Scientist: This site on a YggU family protein offers a small nonpolar patch, flanked by positive charges and a proline-containing loop. How does a helical minibinder cover the patch and still suit its polar rim?

The target is: MSQMRAIRFIASSKRSPVPPALMLQCHVRPSASKSREGITSLSDDAINLSVAAPPLENKANQAVVAVLSEALGSPKSDLNIVSGLKSHEKTVAVKGKLALGTEKEVLSRVIELLRQATTPTS

The starting binder is: SQYVLDMVNLLHIYVRQSKDKKFLESLLKYFIKNVEELKRAIENVSESEGEEKRELFSAFYDLERKAKKWLRENQ

Predicted starting complex, target first:
């Protein structure tokens, strides 16, 4: 079974009122155009994204959320960049329905969605 | 550890976005109860992540201030 350190599952717990969520480790690079935005590859340590804005700017953060929202089928309101707003390395929190289920079910579903959305660079 | 840092980040999101007062009260009471453990976890973040570590500490202390204020005013 495929595992990615880039995807962390935060399970619900009786000790904690915090709902379940995912943390996605992303590496963000510029793309030539908006039509070229997307997930370019998956590694153990990163979800690699290309966006048509400099990674250090707010436009890039909005583009990252849009790319992941489309790939995961999650509304943008369920996605939040929690680290790396001014960095190529960004951590994205995903809450809501995608995070519901056992760890195995959730991780398998997310990895498959990301793999299906991946458009390798030529 | 990374789990504790992830938890701090999630709490920050919910404090910013939640409109459910009972849920938010539960979250903020949980946060305050565990604040010292969370602070230690942040202090152990690598020096190579220094800028992000400072940003996380800033967000953490802002969250602590807001949580204490909210709980004081809503009990």
């Amino acid at each position: 079974m495929s595992q990615m350190r880039a995807i962390r599952f935060i399970a619900s717990s009786k000790r904690s009122p915090v709902p379940p969520a995912l943390m996605l480790q992303c590496h963000v690079r510029p793309s030539a155009s908006k039509s070229r935005e997307g997930i370019t590859s998956l590694s153990d340590d990163a979800i690699n994204l290309s966006v048509a804005a400099p990674p250090l700017e707010n436009k890039a953060n909005q583009a990252v959320v849009a790319v992941l929202s489309e790939a995961l089928g999650s509304p943008k309101s369920d996605l939040n960049i929690v680290s790396g707003l001014k960095s190529h390395e960004k951590t994205v929190a995903v809450k809501g329905k995608l995070a519901l289920g056992t760890e195995k079910e959730v991780l398998s579903r997310v990895i498959e969605l990301l793999r299906q959305a991946t458009t390798p660079t030529s | 550890s990374q789990y504790v840092l992830d938890m701090v980040n999630l709490l920050h999101i919910y404090v910013r976005q939640s409109k459910d007062k009972k849920f938010l009260e539960s979250l903020l009471k949980y946060f305050i109860k565990n604040v010292e453990e969370l602070k230690r976890a942040i202090e152990n973040v690598s020096e190579s992540e220094g800028e992000e570590k400072r940003e996380l500490f800033s967000a953490f202390y802002d969250l602590e201030r807001k949580a204490k204020k909210w709980l004081r005013e809503n009990q």

Colleague: It lays helix 1 across the target's strands and helix 2 against the loop. All structures and outcomes here are computed predictions, plausible but untested by experiment.

Scientist: What about Leu10→Val + Tyr14→Gly in helix 1? Binder Leu10 nestles among target Ile10, Val18, Ala21 and Met23, and binder Tyr14 lies against target Pro19 and Lys95.

Colleague: That variant is far less likely to bind, by the model. No reliable pose emerges. Both substitutions remove packing surface, and glycine may also loosen the helix.

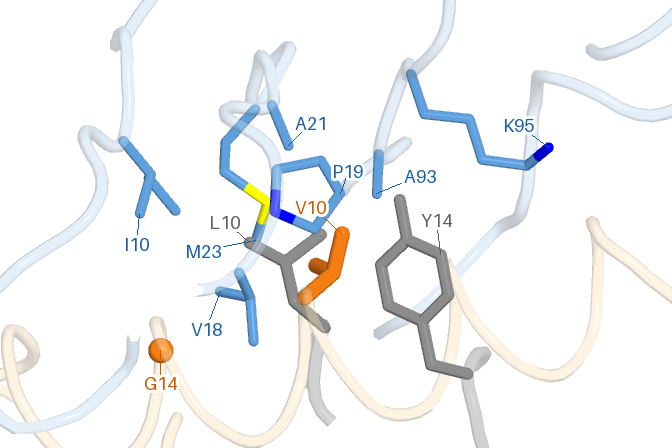
Leu10→Val + Tyr14→Gly, with old side chains gray, new ones orange, and target residues including Ile10, Pro19 and Met23 blue. Dashes in these pictures mark polar contacts in a single prediction; the text follows the consensus of the predictions, so the two can differ.

Scientist: And Asp6→Asn + Gln17→Val? The aspartate forms a salt bridge with target Arg8 and touches Ile10 and Met23; the glutamine hydrogen-bonds to target Asn80 and Lys95.

Colleague: It comes out far behind the start in the prediction, with no settled placement. Asparagine lacks the charge and valine's side chain cannot hydrogen-bond, so either loss could matter.

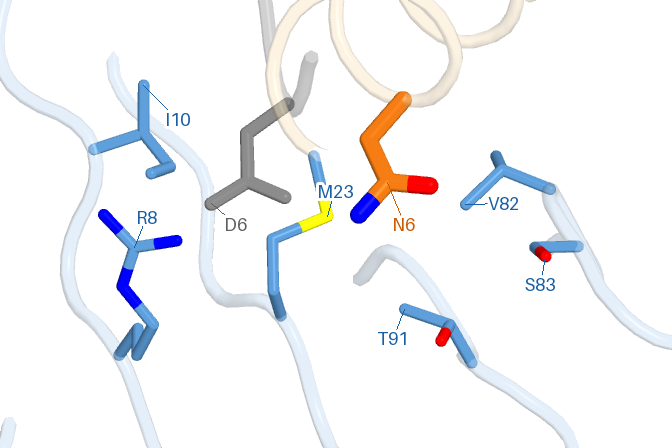
Asp6→Asn with target Arg8, Ile10 and Met23.

Scientist: Take Gln2→Tyr + Leu10→Trp. The glutamine rests against target Arg8, and the leucine occupies the nonpolar patch.

Colleague: Binding is much less likely, by the model, and the pose is uncertain. Tryptophan may be too bulky for the patch, though its effect isn't isolated.

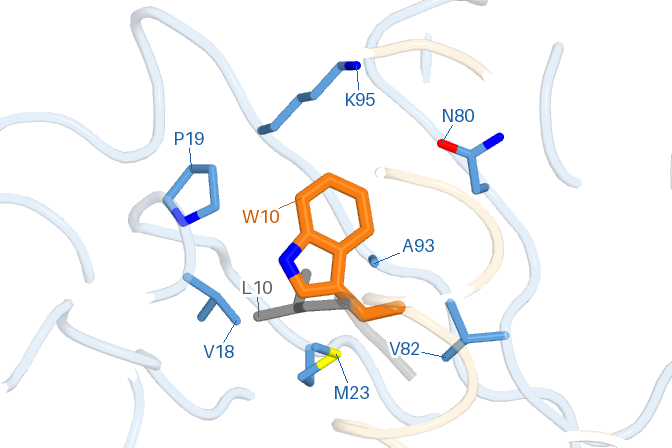
Leu10→Trp with target Val18, Met23 and Val82.

Scientist: What of Ile13→Glu + Arg16→Tyr? The isoleucine contacts target Asn80, Val82 and Lys95, while the arginine only grazes that asparagine.

Colleague: The prediction puts it far behind, without dependable contacts. Setting a carboxylate against target Val82 plausibly costs more than the nearby lysine repays.

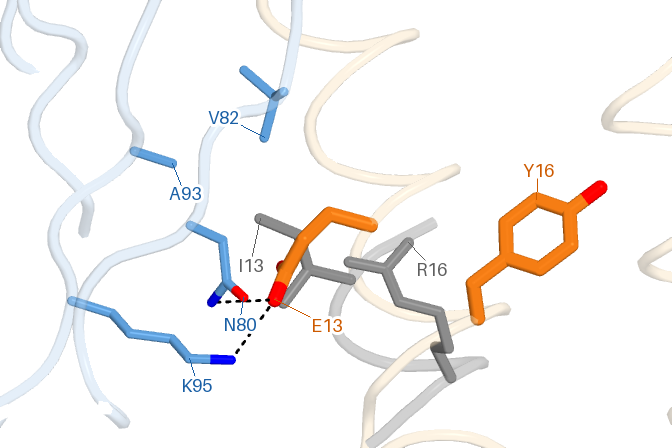
Ile13→Glu + Arg16→Tyr with target Asn80, Val82 and Lys95.

Scientist: How about Tyr14→Gln + Tyr30→Gln? The first ring meets target Pro19 and Lys95; the second, on helix 2, covers target Ser16, Pro17 and Val18.

Colleague: This comes out far behind in the prediction. Each glutamine keeps only its proline contact. Binder Met7 gains target Ser16, but binder Ile13 and Ser26 lose target Lys95 and Pro17, respectively. Flexible amides probably cover this loop less well than flat rings.

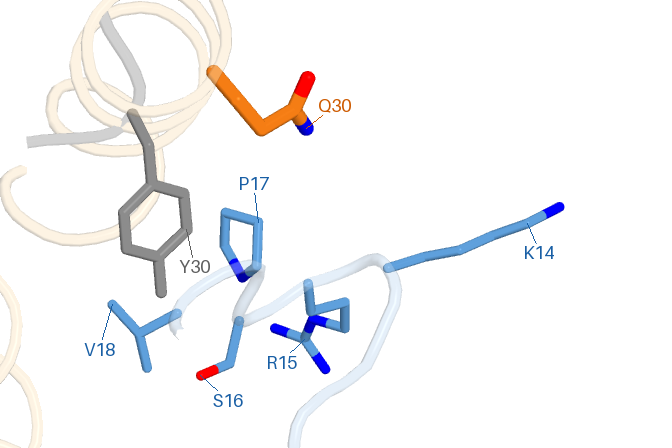
Tyr30→Gln with target Ser16, Pro17 and Val18.

Scientist: And Asp6→Phe + Gln17→Tyr, replacing the partners of target Arg8, Asn80 and Lys95 with rings?

Colleague: By the model, it is far less likely to bind, and its position is unresolved. Phenylalanine could pack against nonpolar neighbours, but it cannot supply the salt bridge.

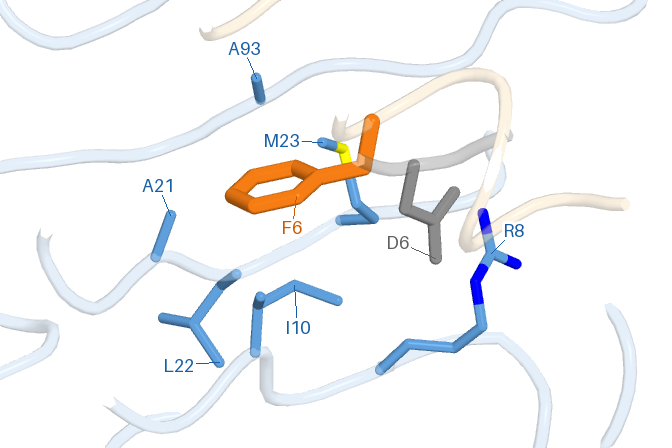
Asp6→Phe laid onto the earlier design's pose, with target Arg8, Ile10 and Met23.

Scientist: Consider Leu10→Arg + Leu27→Lys. One leucine sits in the patch; the other, on helix 2, touches target Pro17 and Val18.

Colleague: That falls far behind in the prediction, with no convincing pose. Burying charges against nonpolar surface is costly, and the target's positive rim may repel them too.

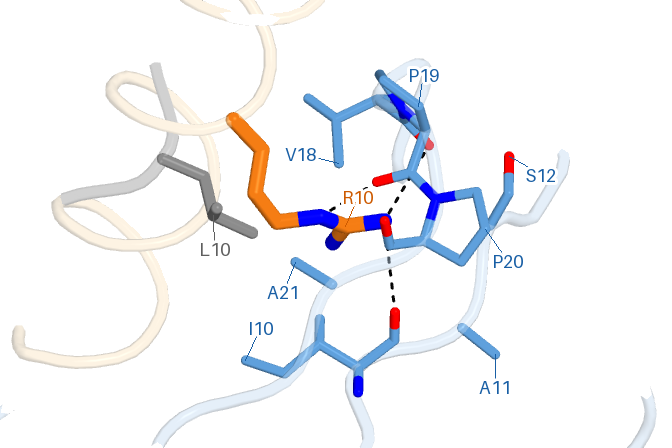
Leu10→Arg with target Ile10, Val18 and Ala21.

Scientist: What about Gln17→Tyr + Glu52→Tyr? The glutamine bonds to target Asn80 and Lys95, and the glutamate, on helix 3, brushes target Ser83, Gly84 and Ser87.

Colleague: It is about as likely to bind, by the model, so the start remains the running best. Binder Tyr17 just skims target Asn80, binder Tyr52 finds no lasting partner, and binder Ser26 loses target Pro17. The glutamine's hydrogen bonds appear dispensable here.

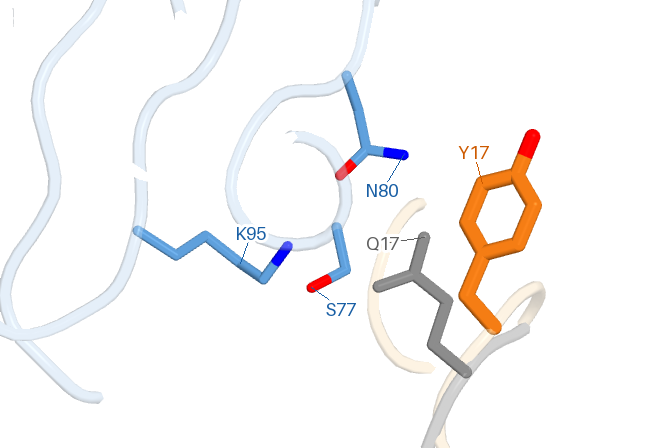
Gln17→Tyr with target Ser77, Asn80 and Lys95.

Scientist: Then Asp6→Trp + Gln17→Tyr, combining that same tyrosine with a substitution at the salt bridge to target Arg8?

Colleague: The model makes binding far less likely and gives no firm placement. Since binder Tyr17 is tolerated in another pairing, suspicion falls on replacing the aspartate.

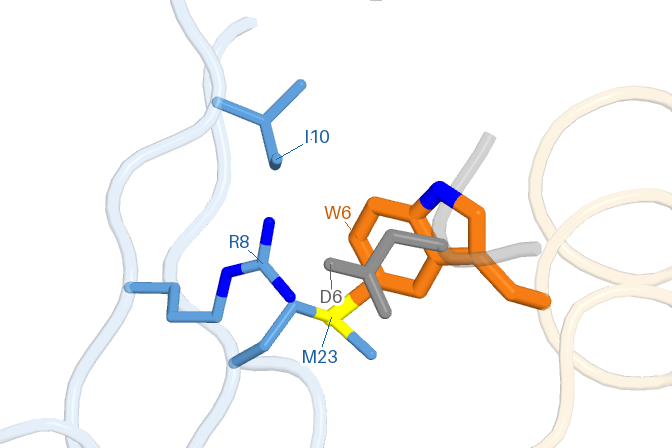
Asp6→Trp with target Arg8, Ile10 and Met23.

Scientist: And Gln17→Phe + Glu52→Ser, at the hydrogen bonds to target Asn80 and Lys95 and the light contact around target Ser83?

Colleague: It comes out roughly level in the prediction and isn't kept. The phenylalanine scarcely reaches target Asn80, and the serine makes no consistent contact. Both positions seem forgiving.

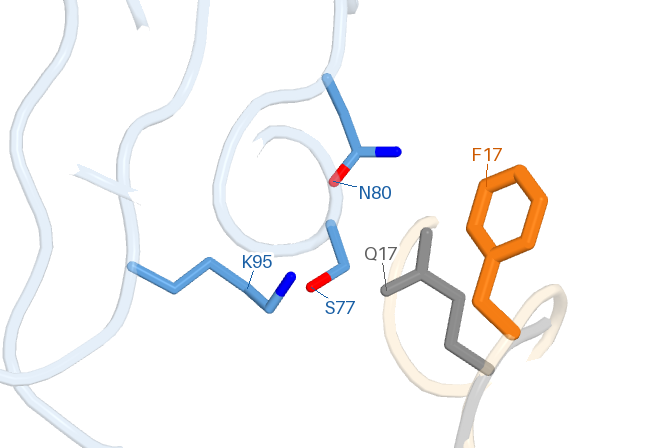
Gln17→Phe with target Ser77, Asn80 and Lys95.

Scientist: How does Met7→Trp + Leu10→Phe fare? Both old residues touch target Val18 in the patch.

Colleague: Far behind in the prediction, with no trustworthy pose. Both replacements are hydrophobic, which suggests that size and shape matter here as well.

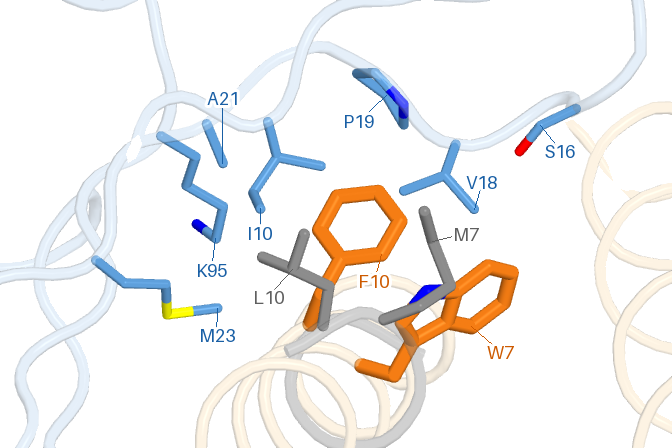
Met7→Trp + Leu10→Phe laid onto the earlier design's pose, with target Ile10, Val18 and Met23.

Scientist: Take Asp6→Tyr + Tyr14→Gln, changing the partners of target Arg8 and Pro19, respectively.

Colleague: It is much less likely to bind, by the model. The contacts are uncertain, but losing either the charge or the ring over the proline could be responsible.

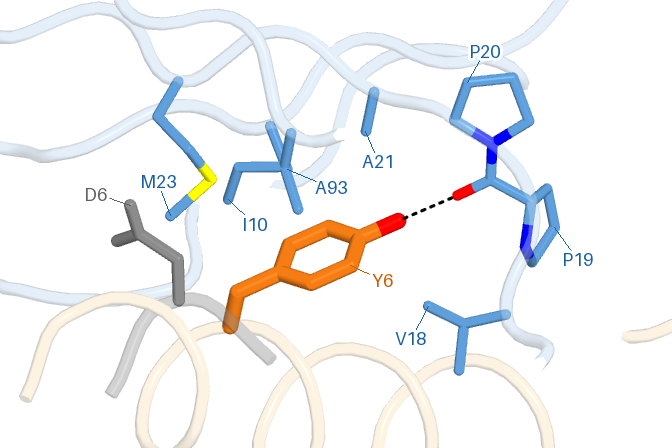
Asp6→Tyr with target Ile10, Ala21 and Met23.

Scientist: What of Tyr14→Gln + Leu27→Tyr? Between them, the old residues cover target Pro17, Val18, Pro19 and Lys95.

Colleague: The prediction leaves it far behind and poorly placed. An added ring on helix 2 apparently cannot replace the one removed from helix 1, and might itself crowd the loop.

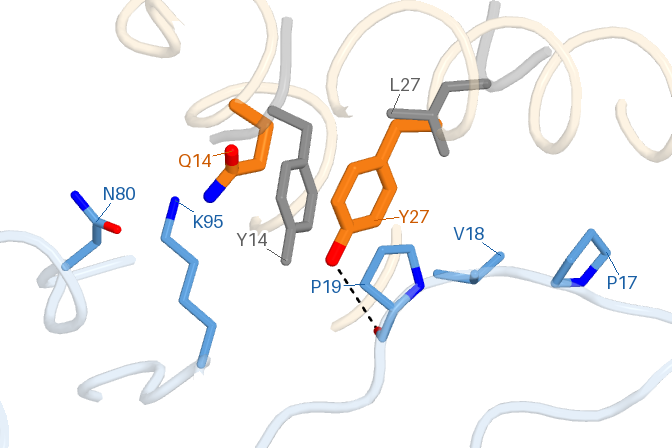
Tyr14→Gln + Leu27→Tyr with target Pro17, Val18 and Pro19.

Scientist: And Asp6→Gln + Gln17→Asn, which present neutral amides to target Arg8, Asn80 and Lys95?

Colleague: Binding is far less likely, by the model, with no clear pose. Polarity alone seems insufficient opposite the arginine, which probably favors a negative charge.

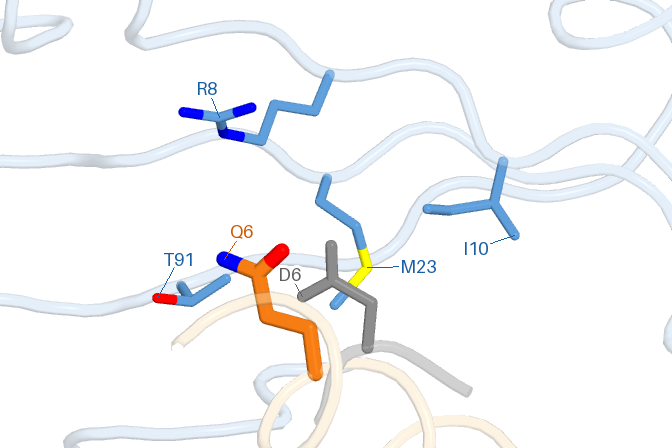
Asp6→Gln with target Arg8, Ile10 and Met23.

Scientist: Consider Tyr3→Phe + Ile13→Gln. The tyrosine leans on target Ile10, the isoleucine on target Asn80, Val82 and Lys95.

Colleague: It comes out far behind in the prediction, its placement doubtful. Both variants with a polar residue at binder position 13 fare badly, hinting at a need for nonpolar packing, though the lost tyrosine hydroxyl could contribute.

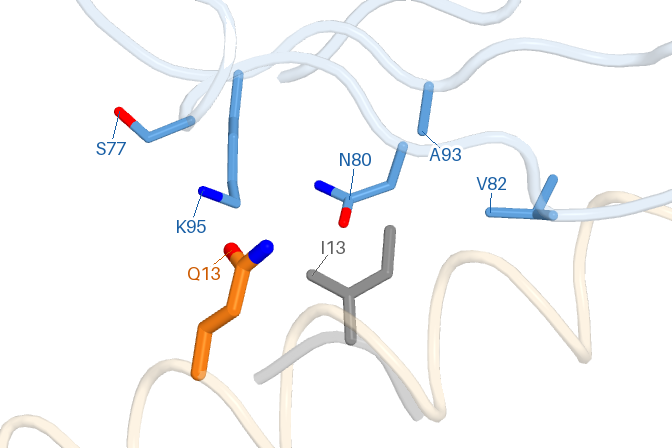
Ile13→Gln laid onto the earlier design's pose, with target Asn80, Val82 and Lys95.

Scientist: What about Tyr14→His + Ser18→Thr? The tyrosine meets target Pro19 and Lys95; the serine, in a binder loop, has no stable target contact.

Colleague: This comes out ahead in the prediction and becomes the running best, with both substitutions carried forward. Histidine keeps both contacts, threonine makes no regular contact, and binder Tyr30 gains target Arg15. A smaller ring may fit better while preserving a flat face that glutamine and glycine lack, but neither substitution can take sole credit.

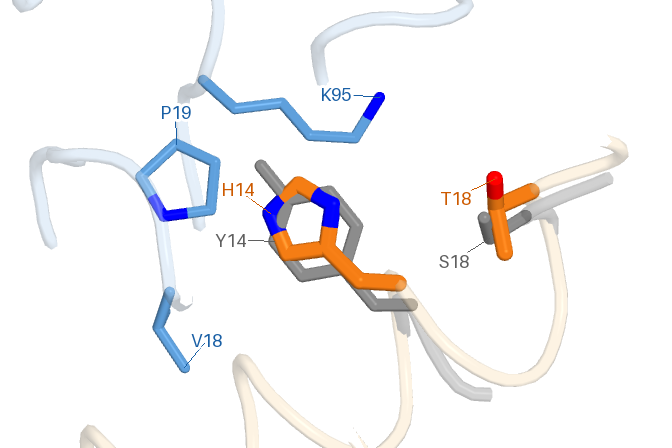
Tyr14→His + Ser18→Thr with target Val18, Pro19 and Lys95.

Scientist: And Tyr3→Ser + Asp6→Gln? Both old residues touch target Ile10, and the aspartate pairs with target Arg8.

Colleague: By the model, it is far less likely to bind than the running best. No pose is secure, perhaps because this end of helix 1 loses packing and charge together.

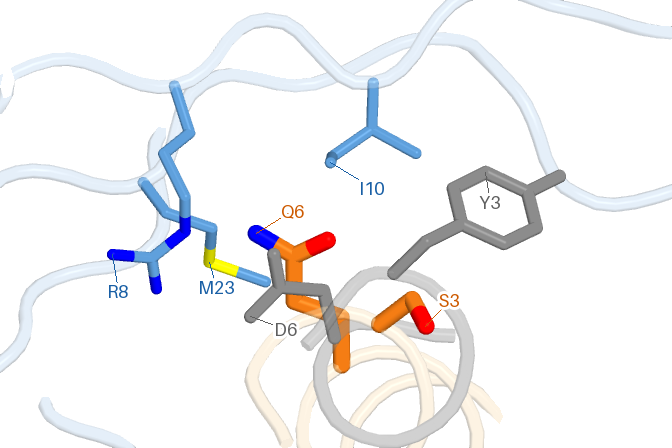
Tyr3→Ser + Asp6→Gln laid onto the earlier design's pose, with target Arg8, Ile10 and Met23.

Scientist: Take Tyr30→Phe + Ser46→Pro. The tyrosine now lies along target Arg15, Ser16 and Pro17; the serine, in a binder loop, has no persistent target partner.

Colleague: It is more likely to bind, by the model, and both substitutions join the running best. Phenylalanine keeps target Ser16 and Pro17, the new proline stays off the interface, and binder Leu27 loses target Val18. On helix 3, binder Glu55 now rests against target Ser83, hydrogen-bonding to it and to the backbone of target Gly84. Proline might stiffen its loop and help position that helix, but the contacts don't establish the cause.

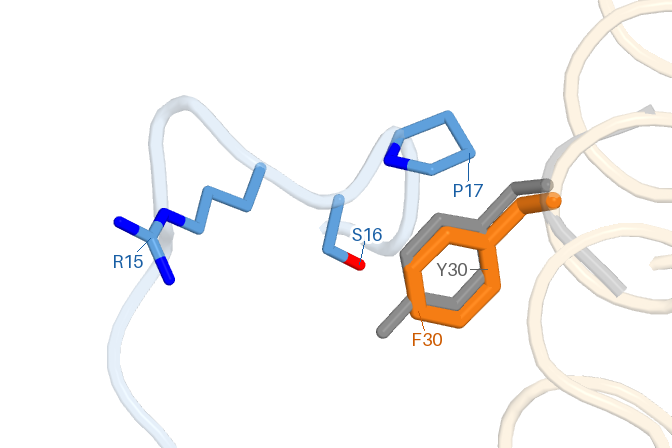
Tyr30→Phe with target Arg15, Ser16 and Pro17.

Scientist: How about Leu10→Phe + Glu55→Phe, replacing the leucine in the patch and that partner of target Ser83 and Gly84?

Colleague: The prediction puts it far behind the running best, with no credible pose. One ring may overfill the patch, while the other cannot make the glutamate's hydrogen bonds.

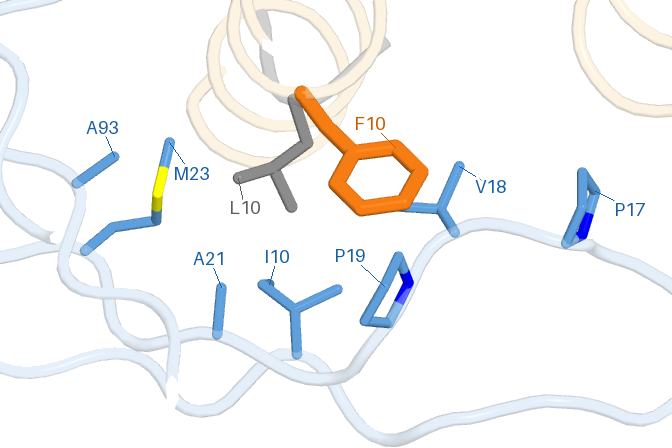
Leu10→Phe laid onto the earlier design's pose, with target Ile10, Val18, Ala21 and Met23.

Scientist: Which variant is best overall?

Colleague: The one carrying Tyr14→His + Ser18→Thr + Tyr30→Phe + Ser46→Pro. It comes out far ahead of the start in the prediction, with a confidently modelled interface.

Its sequence is: SQYVLDMVNLLHIHVRQTKDKKFLESLLKFFIKNVEELKRAIENVPESEGEEKRELFSAFYDLERKAKKWLRENQ

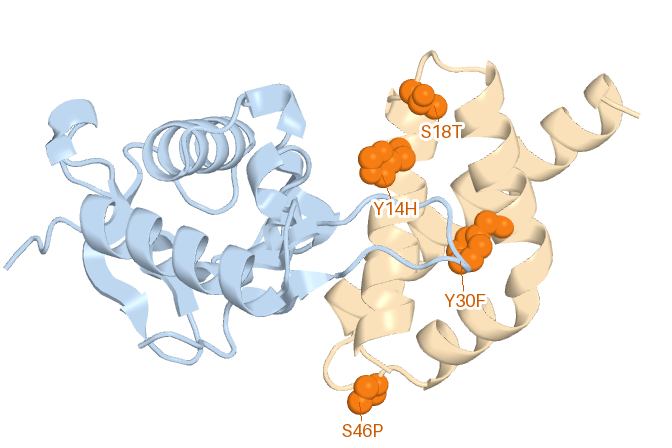
The whole final complex, target pale blue and binder pale orange, with side chains that differ from the start as orange spheres.

Scientist: So what does this target want from a binder?

Colleague: The substitutions come in pairs, so individual preferences are inferred. On helix 1, the predictions favor a carboxylate at position 6 facing target Arg8, medium-sized aliphatic residues at 10 and 13 over the patch and target Val82, and a ring at 14 against target Pro19. The best variant has histidine there, with binder Leu27 and Phe30 covering target Pro17, and binder Glu55 hydrogen-bonding to target Ser83 and Gly84. Binder positions 17 and 52 allow some freedom. The predictions argue against removing the charge at 6, shrinking, enlarging or charging 10, making 13 polar, or stripping the rings that cover the target's loop.